# Antibody substitutions against a putative Streptococcus lipoprotein

Target sequence: MLKQKQLAYLKDHEQEIVDFVKSKSSKIESVQIYWDETQWIEGGNGTPQGGDEVIEIFGTVNQLEDSGWRVDVVFDSDQKMTFSMGQHISIKGDNIE

Starting Fv, with heavy (HC) and light (LC) chains each numbered sequentially: VH: DVQLQESGPSLVKPSQTLSLTCSVTGDSISSKISSWIRKFPGNRLEYMGYVLRSGRSFYNPSLKSRISITRDTSKNQYYLDLNSVTTEDTATYYCANRNLAYWGQGTLVTVSA VL: DIVLTQSPATLSVTPGNSVSLSCRASQSVEDLLHWYQQKSHESPRLLIKYAKTRLSGIPSRFSGSGSGTDFTLSINSVETEDFGMYFCQQDAGHDATFGGGTKLEIK

A model of the two together, with the target as the first chain:
């Protein structure tokens, strides 16, 4: 139930994710998000935030099936998204950052 | 409880294809992305790549020309194929989930002429 | 091309003493740095993710710190079960890499 709400929120804020990915390289003209690949990494024992999870979001760029990126998203206690690029963006295995 | 188990040959001849299977039991791994890692003699670890639920794969560039990581969702299995092996591919091979929180027991593969 | 340099290569310690293990990245990995333990004849075990977050079941004597390029794994009051190899791993690059490891051995 919480995961479904988080996924819905992320989909509603898709443009923020798109803009983040585009900001990593001027070569990125379009962003594809594969929401069915989204996964939650379980929180560790003893985490200070208790229940904070990292949400891994995956996709491609420029309609290229051999490209790839991953964005890691964390919701803070106020449900504000913060995110970082977990995988560098690549095409055919070559980074394009 | 998630369990991963590697299986396949322990001895492969140079120039052949090394083929391994990762079998997964437990509920949570069926939705997770699978990775392959190997440990060489001398304790060096190398991340080989992963496969998404859709079947898309991402590979270590050093292996890109000879590696294939695939899955069969109906069998809950993940596969590693490494072509054209040499003795330098002798290692213990592990399957794991994407964030490497769950690892198999590992299987030693020796490449010997 | 992100290189992780672990030091020292070997660390000898008497049980009960505390130690710190270093991992330095050739470029910033933000907090995408993870720590693993591997004992003889076992598979690696993830201890700390995202530089500082202990996984469920990891004893509180293990802690991680750092961000960017300099990271530390600390073990407060080493126990005999802690001896083995420790690896850092970055997940900021497409081809995630591991450090060369630190061997923790009994003095």
């Amino acid at each position: 139930m919480l995961k479904q709400k988080q996924l819905a929120y992320l989909k509603d804020h898709e443009q923020e994710i798109v803009d983040f990915v585009k900001s990593k390289s001027s070569k990125i003209e379009s962003v594809q998000i594969y929401w069915d690949e989204t996964q939650w990494i379980e929180g560790g024992n003893g985490t200070p935030q208790g229940g904070d999870e990292v949400i891994e979001i995956f996709g491609t760029v420029n309609q290229l099936e051999d490209s790839g990126w991953r964005v890691d998203v964390v919701f803070d206690s106020d449900q504000k998204m913060t995110f970082s690029m977990g995988q560098h963006i690549s095409i055919k295995g070559d980074n394009i950052e | 409880d998630v369990q991963l188990q590697e299986s396949g040959p322990s001895l492969v001849k140079p120039s052949q294809t090394l083929s391994l299977t990762c079998s997964v039991t437990g509920d949570s791994i069926s939705s997770k992305i699978s990775s392959w890692i190997r440990k060489f003699p001398g304790n060096r670890l190398e991340y080989m790549g992963y496969v998404l639920r859709s079947g898309r794969s991402f590979y270590n560039p050093s292996l890109k020309s000879r590696i294939s990581i695939t899955r069969d969702t109906s069998k809950n299995q993940y596969y590693l194929d490494l072509n054209s092996v040499t003795t330098e591919d002798t290692a213990t091979y592990y399957c794991a989930n994407r964030n490497l929180a769950y690892w198999g027991q590992g299987t030693l593969v020796t490449v010997s002429a | 091309d992100i290189v992780l340099t672990q030091s020292p290569a070997t660390l000898s310690v008497t049980p009960g003493n505390s130690v710190s293990l270093s991992c330095r990245a050739s470029q910033s990995v933000e907090d995408l740095l993870h720590w693993y333990q591997q004992k003889s004849h076992e598979s690696p075990r993830l201890l700390i993710k995202y530089a500082k977050t202990r996984l469920s079941g990891i004893p509180s004597r293990f802690s991680g710190s750092g961000s960017g390029t300099d990271f530390t794994l600390s073990i407060n009051s080493v126990e005999t079960e802690d001896f083995g190899m420790y690896f850092c791993q970055q997940d900021a690059g497409h081809d995630a890499t591991f450090g060369g490891g630190t061997k923790l051995e009994i003095k």

All structures and binding outcomes here are computed predictions, not measurements.

## HC Lys32→Arg, Ser54→Thr, Tyr102→Gln

Problem: Suppose these substitutions enter the starting baseline. What happens to binding?

Solution: Predicted binding decreases. In the baseline, Ser54 in CDR-H2 hydrogen-bonds to target Glu37 through both backbone and side chain, while Lys32 and Tyr102 only graze the target. Threonine's extra methyl might crowd Glu37, but the variant cannot be placed reliably and no substitution is isolated.

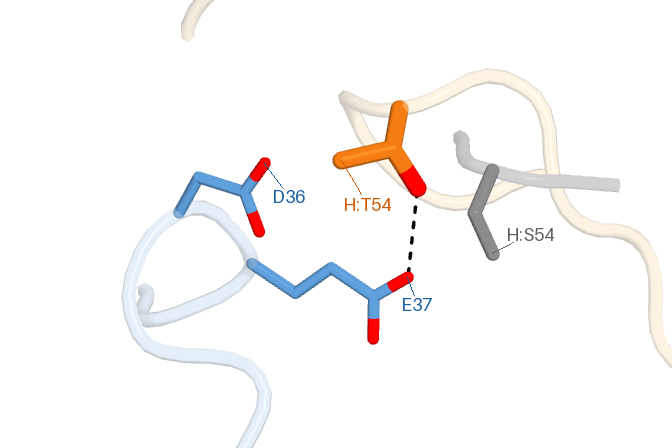
HC Ser54→Thr near Asp36 and Glu37, with the old side chain gray, the new orange and target residues blue. These views use one predicted model apiece and draw its polar contacts as dashes; some don't hold up in repeat predictions, and the text doesn't count them.

## LC Thr53→Ile

Problem: What does this substitution do to affinity?

Solution: Predicted affinity holds steady, so the baseline stays. Threonine in CDR-L2 rests on target Gly44, and isoleucine covers Gly43 too. Small gains appear elsewhere, but LC Lys49 loses its contacts with target Glu42 and Gly43, perhaps cancelling them.

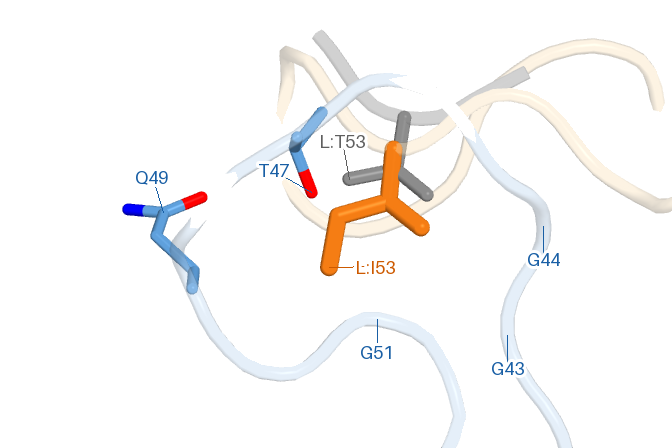
LC Thr53→Ile beside target Gly43 and Gly44.

## HC Arg56→Val, Phe58→Thr; LC Lys49→Tyr, Ala92→Ser

Problem: Does this set help, hurt or make no difference?

Solution: It hurts predicted binding, and leaves no dependable pose. In CDR-H2, Arg56 lies against target Tyr34 and Phe58 against Gly68; shorter replacements may not reach. Framework Lys49 and CDR-L3 Ala92 hydrogen-bond to the backbone of target Glu42 and His88, respectively. Any of the four could be responsible.

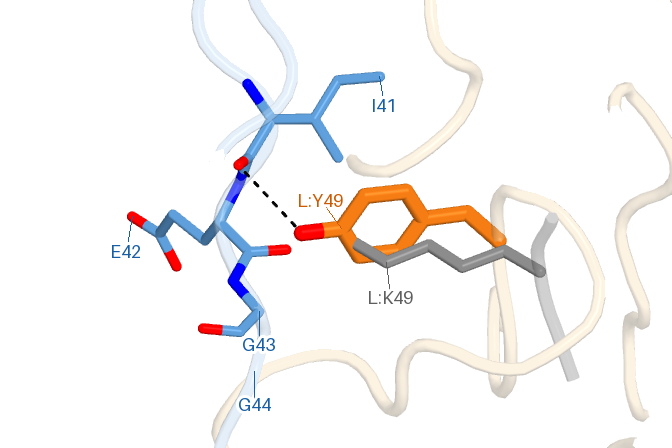
LC Lys49→Tyr beside target Ile41, Glu42 and Gly43.

## HC Ile33→Tyr, Arg53→Lys, Ser54→Val; LC Arg54→Ser

Problem: Do these substitutions destabilize the association?

Solution: Yes, the predicted association is far less stable, with no trustworthy structure. Baseline Ile33 touches target Phe58, HC Arg53 and Ser54 bond to target Asp36 and Glu37, and LC Arg54 pairs backbones with target Asn45. Valine removes a bonding hydroxyl and tyrosine adds bulk, though their effects cannot be separated.

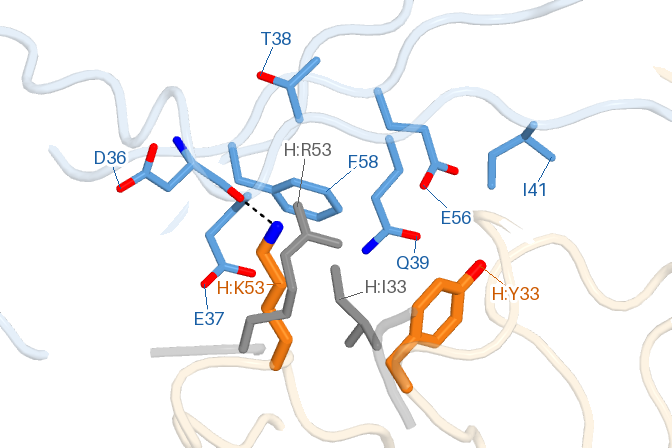
HC Arg53→Lys and Ile33→Tyr near target Asp36, Glu37 and Phe58.

## HC Asn99→Leu; LC Leu55→Tyr, Asp91→Ile

Problem: How does binding respond to these three substitutions?

Solution: Predicted binding decreases. Asp91 in CDR-L3 forms a salt bridge with target Arg70, which isoleucine cannot do. That is a plausible cause, but Asn99, against target Ile41, and the peripheral Leu55 change too, and the variant's placement is uncertain.

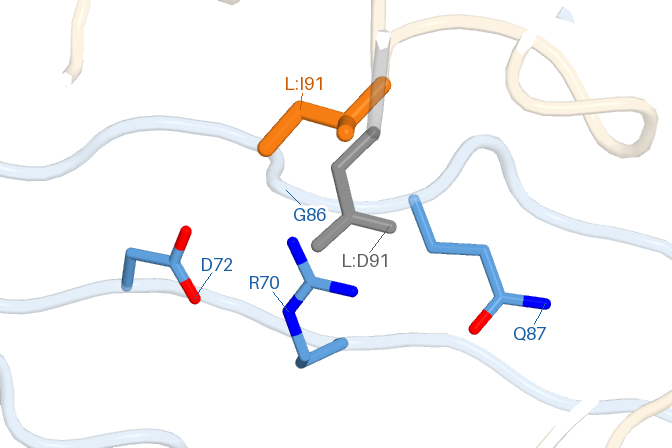
LC Asp91→Ile near target Arg70 and Asp72.

## HC Ser54→Asn

Problem: What effect does this substitution have on affinity?

Solution: It lowers predicted affinity, and no convincing pose emerges. Asparagine can donate hydrogen bonds, but its longer amide may not reproduce serine's close fit to target Glu37. The threonine and valine variants also suggest a need for a small residue, although only this variant isolates the position.

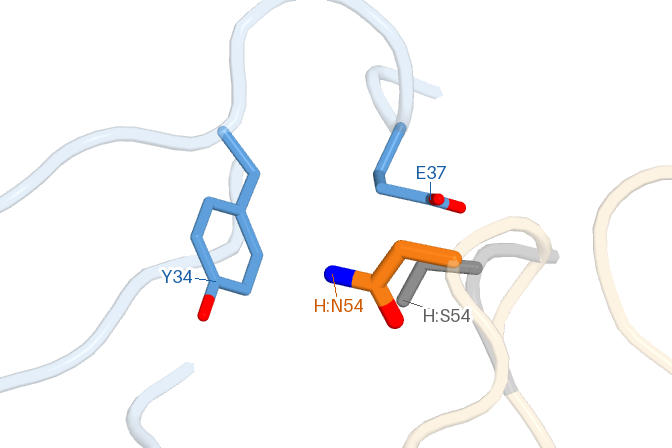
HC Ser54→Asn near target Tyr34 and Glu37.

## HC Ile33→Pro

Problem: Is this substitution helpful, harmful or neutral?

Solution: It helps predicted binding and becomes the baseline. This CDR-H1 position trades packing on target Phe58 for packing on Gln39. HC Asn99 gains a hydrogen bond to the backbone of target Glu42, while HC Phe58 leaves Gly68. Compact, rigid proline may let the loop settle better against the target's strands.

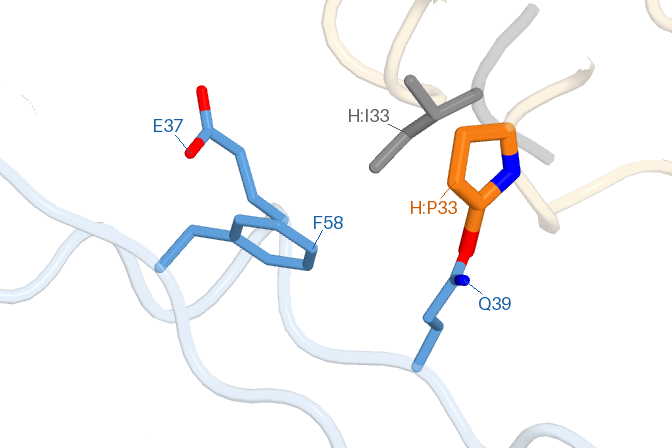
HC Ile33→Pro near target Gln39 and Phe58.

## LC Thr53→Asn, Ala92→Tyr, His94→Ala

Problem: Does this combination make the association less stable?

Solution: No, the predicted association becomes more stable, and all three are carried forward. Thr53 has no consistent contact in the Pro33 baseline, whereas asparagine bonds to the backbone of target Gly43 and packs on Gly44. An amide suits the exposed backbone of a glycine loop.

Tyr92 keeps alanine's backbone pairing and packing with target His88, and position 94 stays marginal. LC Glu30 gains a bond to His88 and LC Arg54 one to Asn45, while CDR-H3 loses its bonds to target Glu42. The credit belongs to the set.

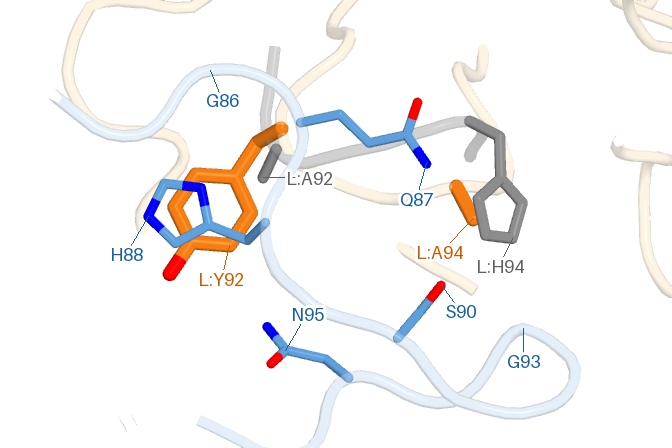
LC His94→Ala and Ala92→Tyr near target Gln87, His88 and Ser90.

## LC Lys49→Glu, Asp91→Val, Tyr92→Asp

Problem: If these go in together, what happens to binding?

Solution: Predicted binding decreases sharply, and the complex cannot be modelled with confidence. Valine cannot keep Asp91's salt bridge to target Arg70, and aspartate removes the ring lying against target His88. Lys49 makes little contact, but glutamate there might repel target Glu42. All three could contribute.

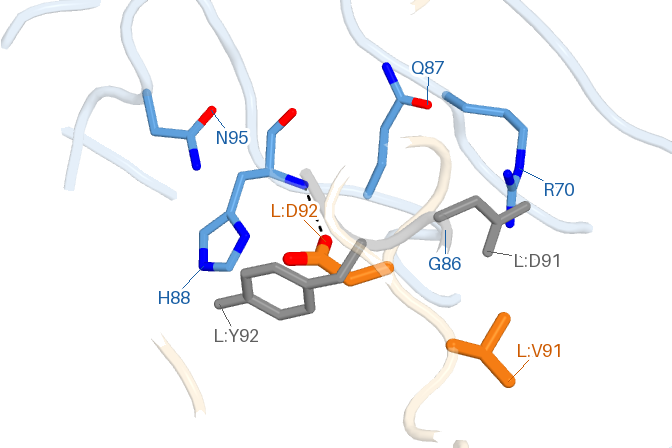
LC Tyr92→Asp and Asp91→Val near target Arg70 and His88.

## HC Tyr50→Trp, Arg56→Thr, Arg98→Gly; LC Ser56→Ala

Problem: What do these four substitutions do to affinity?

Solution: They greatly lower predicted affinity, leaving the binding mode unresolved. Arg98 in CDR-H3 forms a salt bridge with target Glu56 and packs on target Phe58 and Arg70; glycine offers neither charge nor bulk. Also removed are the hydroxyls linking Tyr50 to target Gln87 and Ser56 to target Glu42, and the long Arg56 side chain against Tyr34. No single loss can be blamed.

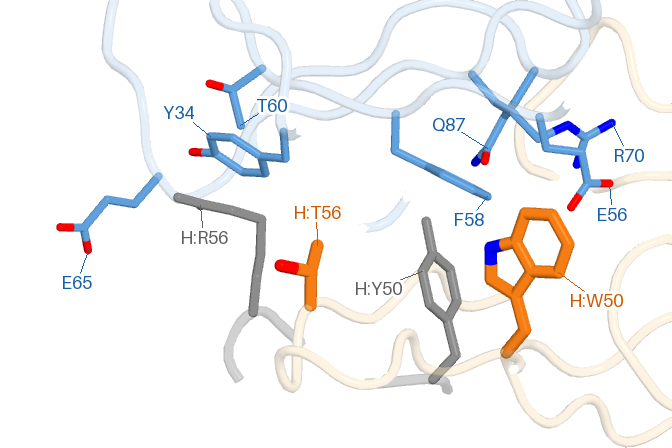
HC Arg56→Thr and Tyr50→Trp near target Tyr34, Phe58 and Gln87.

## HC Leu52→Tyr, Arg53→Tyr, Arg56→Glu

Problem: Do these CDR-H2 substitutions help, hurt or change nothing?

Solution: They hurt predicted binding badly, and no reliable pose is found. Baseline Leu52 fits against target Glu37 and Phe58, Arg53 bonds to the backbone of Asp36, and Arg56 covers Tyr34. Two rings may crowd this acidic patch, and replacing two positive charges while adding a negative one may repel it.

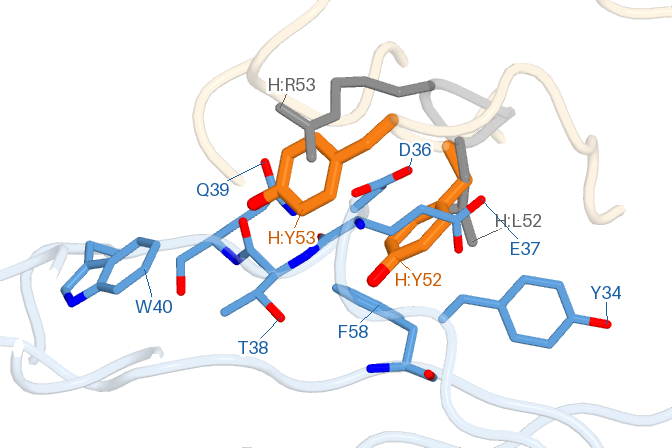
HC Leu52→Tyr and Arg53→Tyr, laid onto the baseline's pose, near target Asp36, Glu37 and Phe58.

## HC Arg53→Leu; LC Glu30→Asp, Arg54→Gln, Leu55→Met

Problem: Does this set weaken the association?

Solution: No, predicted stability rises, and all four join the baseline. In CDR-L2, Gln54 keeps the backbone pairing with target Asn45 and adds another bond to it, but gives up Gly46. Met55 packs on target Glu42 as leucine did, and LC Tyr50 gains contact with Gly43. Meanwhile, Leu53 and Asp30 lose their predecessors' hydrogen bonds to target Asp36 and His88. CDR-L2 may fit better, but the contacts do not clearly explain the gain.

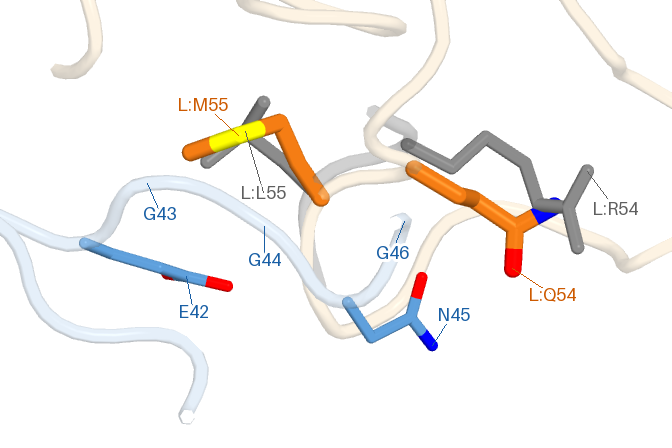
LC Arg54→Gln and Leu55→Met along target Glu42 to Gly46.

## LC Tyr92→Val

Problem: Suppose this substitution is introduced. How does binding change?

Solution: Predicted binding drops steeply. Valine packs on target Gln87 and His88, but the backbone-to-backbone hydrogen bond with His88 disappears. Alanine and tyrosine both support that bond, so valine's branching close to the main chain may disturb it.

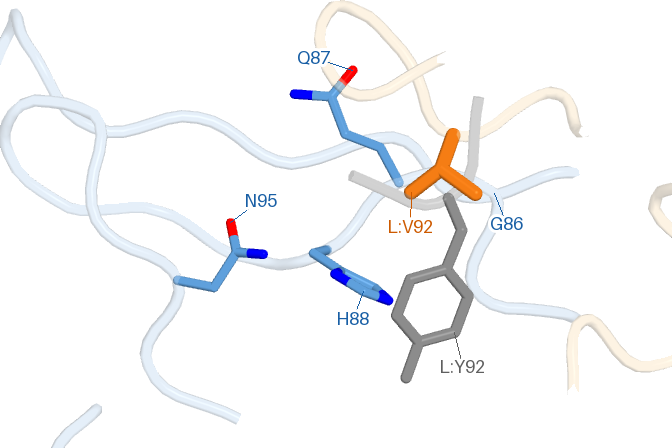
LC Tyr92→Val beside target Gln87 and His88.

## LC Leu32→Tyr

Problem: How does this substitution affect affinity?

Solution: It lowers predicted affinity. Leucine in CDR-L1 packs on target Gly86. Tyrosine keeps that contact, reaches Met85, and hydrogen-bonds to Asp72 and Ser84. The richer contacts do not explain the loss; the ring may cost more to accommodate than its bonds return.

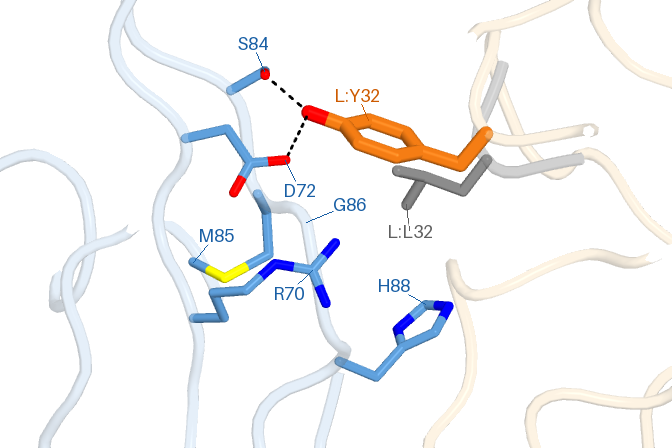
LC Leu32→Tyr near target Asp72, Ser84, Met85 and Gly86.

## LC Leu32→Met

Problem: Would you rate this substitution helpful, harmful or neutral?

Solution: It is predicted to be harmful. Methionine packs on target Gly86 just as leucine does, so the contacts give no clear reason. Since tyrosine also falls short, leucine's shorter, branched shape may suit this spot best.

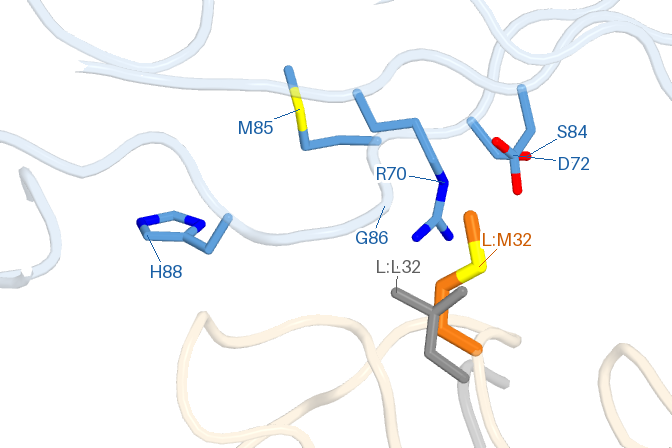
LC Leu32→Met near target Met85 and Gly86.

## LC Tyr92→Gln

Problem: Does this substitution make the complex less stable?

Solution: Yes, predicted stability falls, though less than with valine. Glutamine packs on target His88 and hydrogen-bonds to its backbone and side chain, yet the direct pairing of the two backbones is lost again. Bonds from a flexible side chain apparently substitute poorly for it.

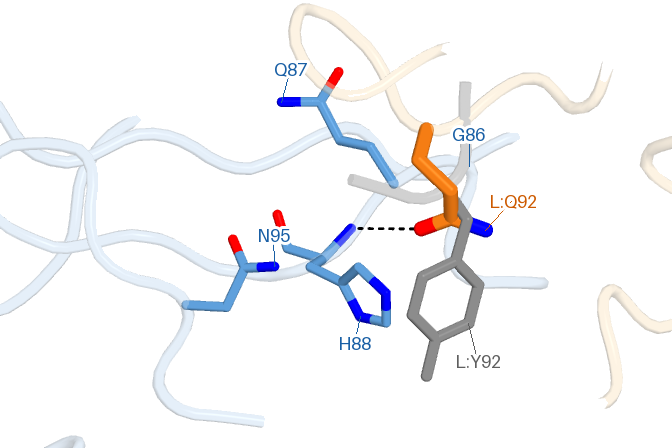
LC Tyr92→Gln beside target Gln87 and His88.

## The best design and what the target wants

The best design carries HC Pro33 and Leu53 with LC Asp30, Asn53, Gln54, Met55, Tyr92 and Ala94. It is predicted to bind far better than the start, with a confidently modelled interface.

Final sequence: VH: DVQLQESGPSLVKPSQTLSLTCSVTGDSISSKPSSWIRKFPGNRLEYMGYVLLSGRSFYNPSLKSRISITRDTSKNQYYLDLNSVTTEDTATYYCANRNLAYWGQGTLVTVSA VL: DIVLTQSPATLSVTPGNSVSLSCRASQSVDDLLHWYQQKSHESPRLLIKYAKNQMSGIPSRFSGSGSGTDFTLSINSVETEDFGMYFCQQDYGADATFGGGTKLEIK

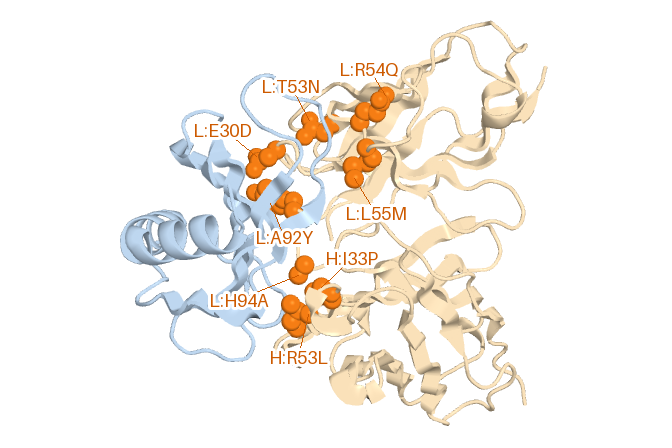
The final complex, target pale blue and binder pale orange, with side chains that differ from the start as orange spheres.

On the HC, the predictions favor compact proline at 33 against target Gln39, leucine at 52 against target Glu37 and Phe58, and small, polar serine at 54 for Glu37. They also favor keeping the charge pairs: HC Arg56 with target Glu37, HC Arg98 with target Glu56, and LC Asp91 with target Arg70. The evidence for Leu52 and these charges comes only from combined substitutions.

On the LC, they favor amides at 53 and 54 along the target's Gly43–Asn45 loop, leucine at 32 over Gly86, and a residue at 92, such as tyrosine, that preserves backbone pairing with His88. Hydroxyls on HC Tyr50, LC Tyr50 and LC Ser56 bond to target Gln87, Asp72 and Glu42, respectively.

The predictions argue against enlarging HC 54, lengthening LC 32, removing the paired charges, or trading the backbone bond at LC 92 for extra side-chain contacts.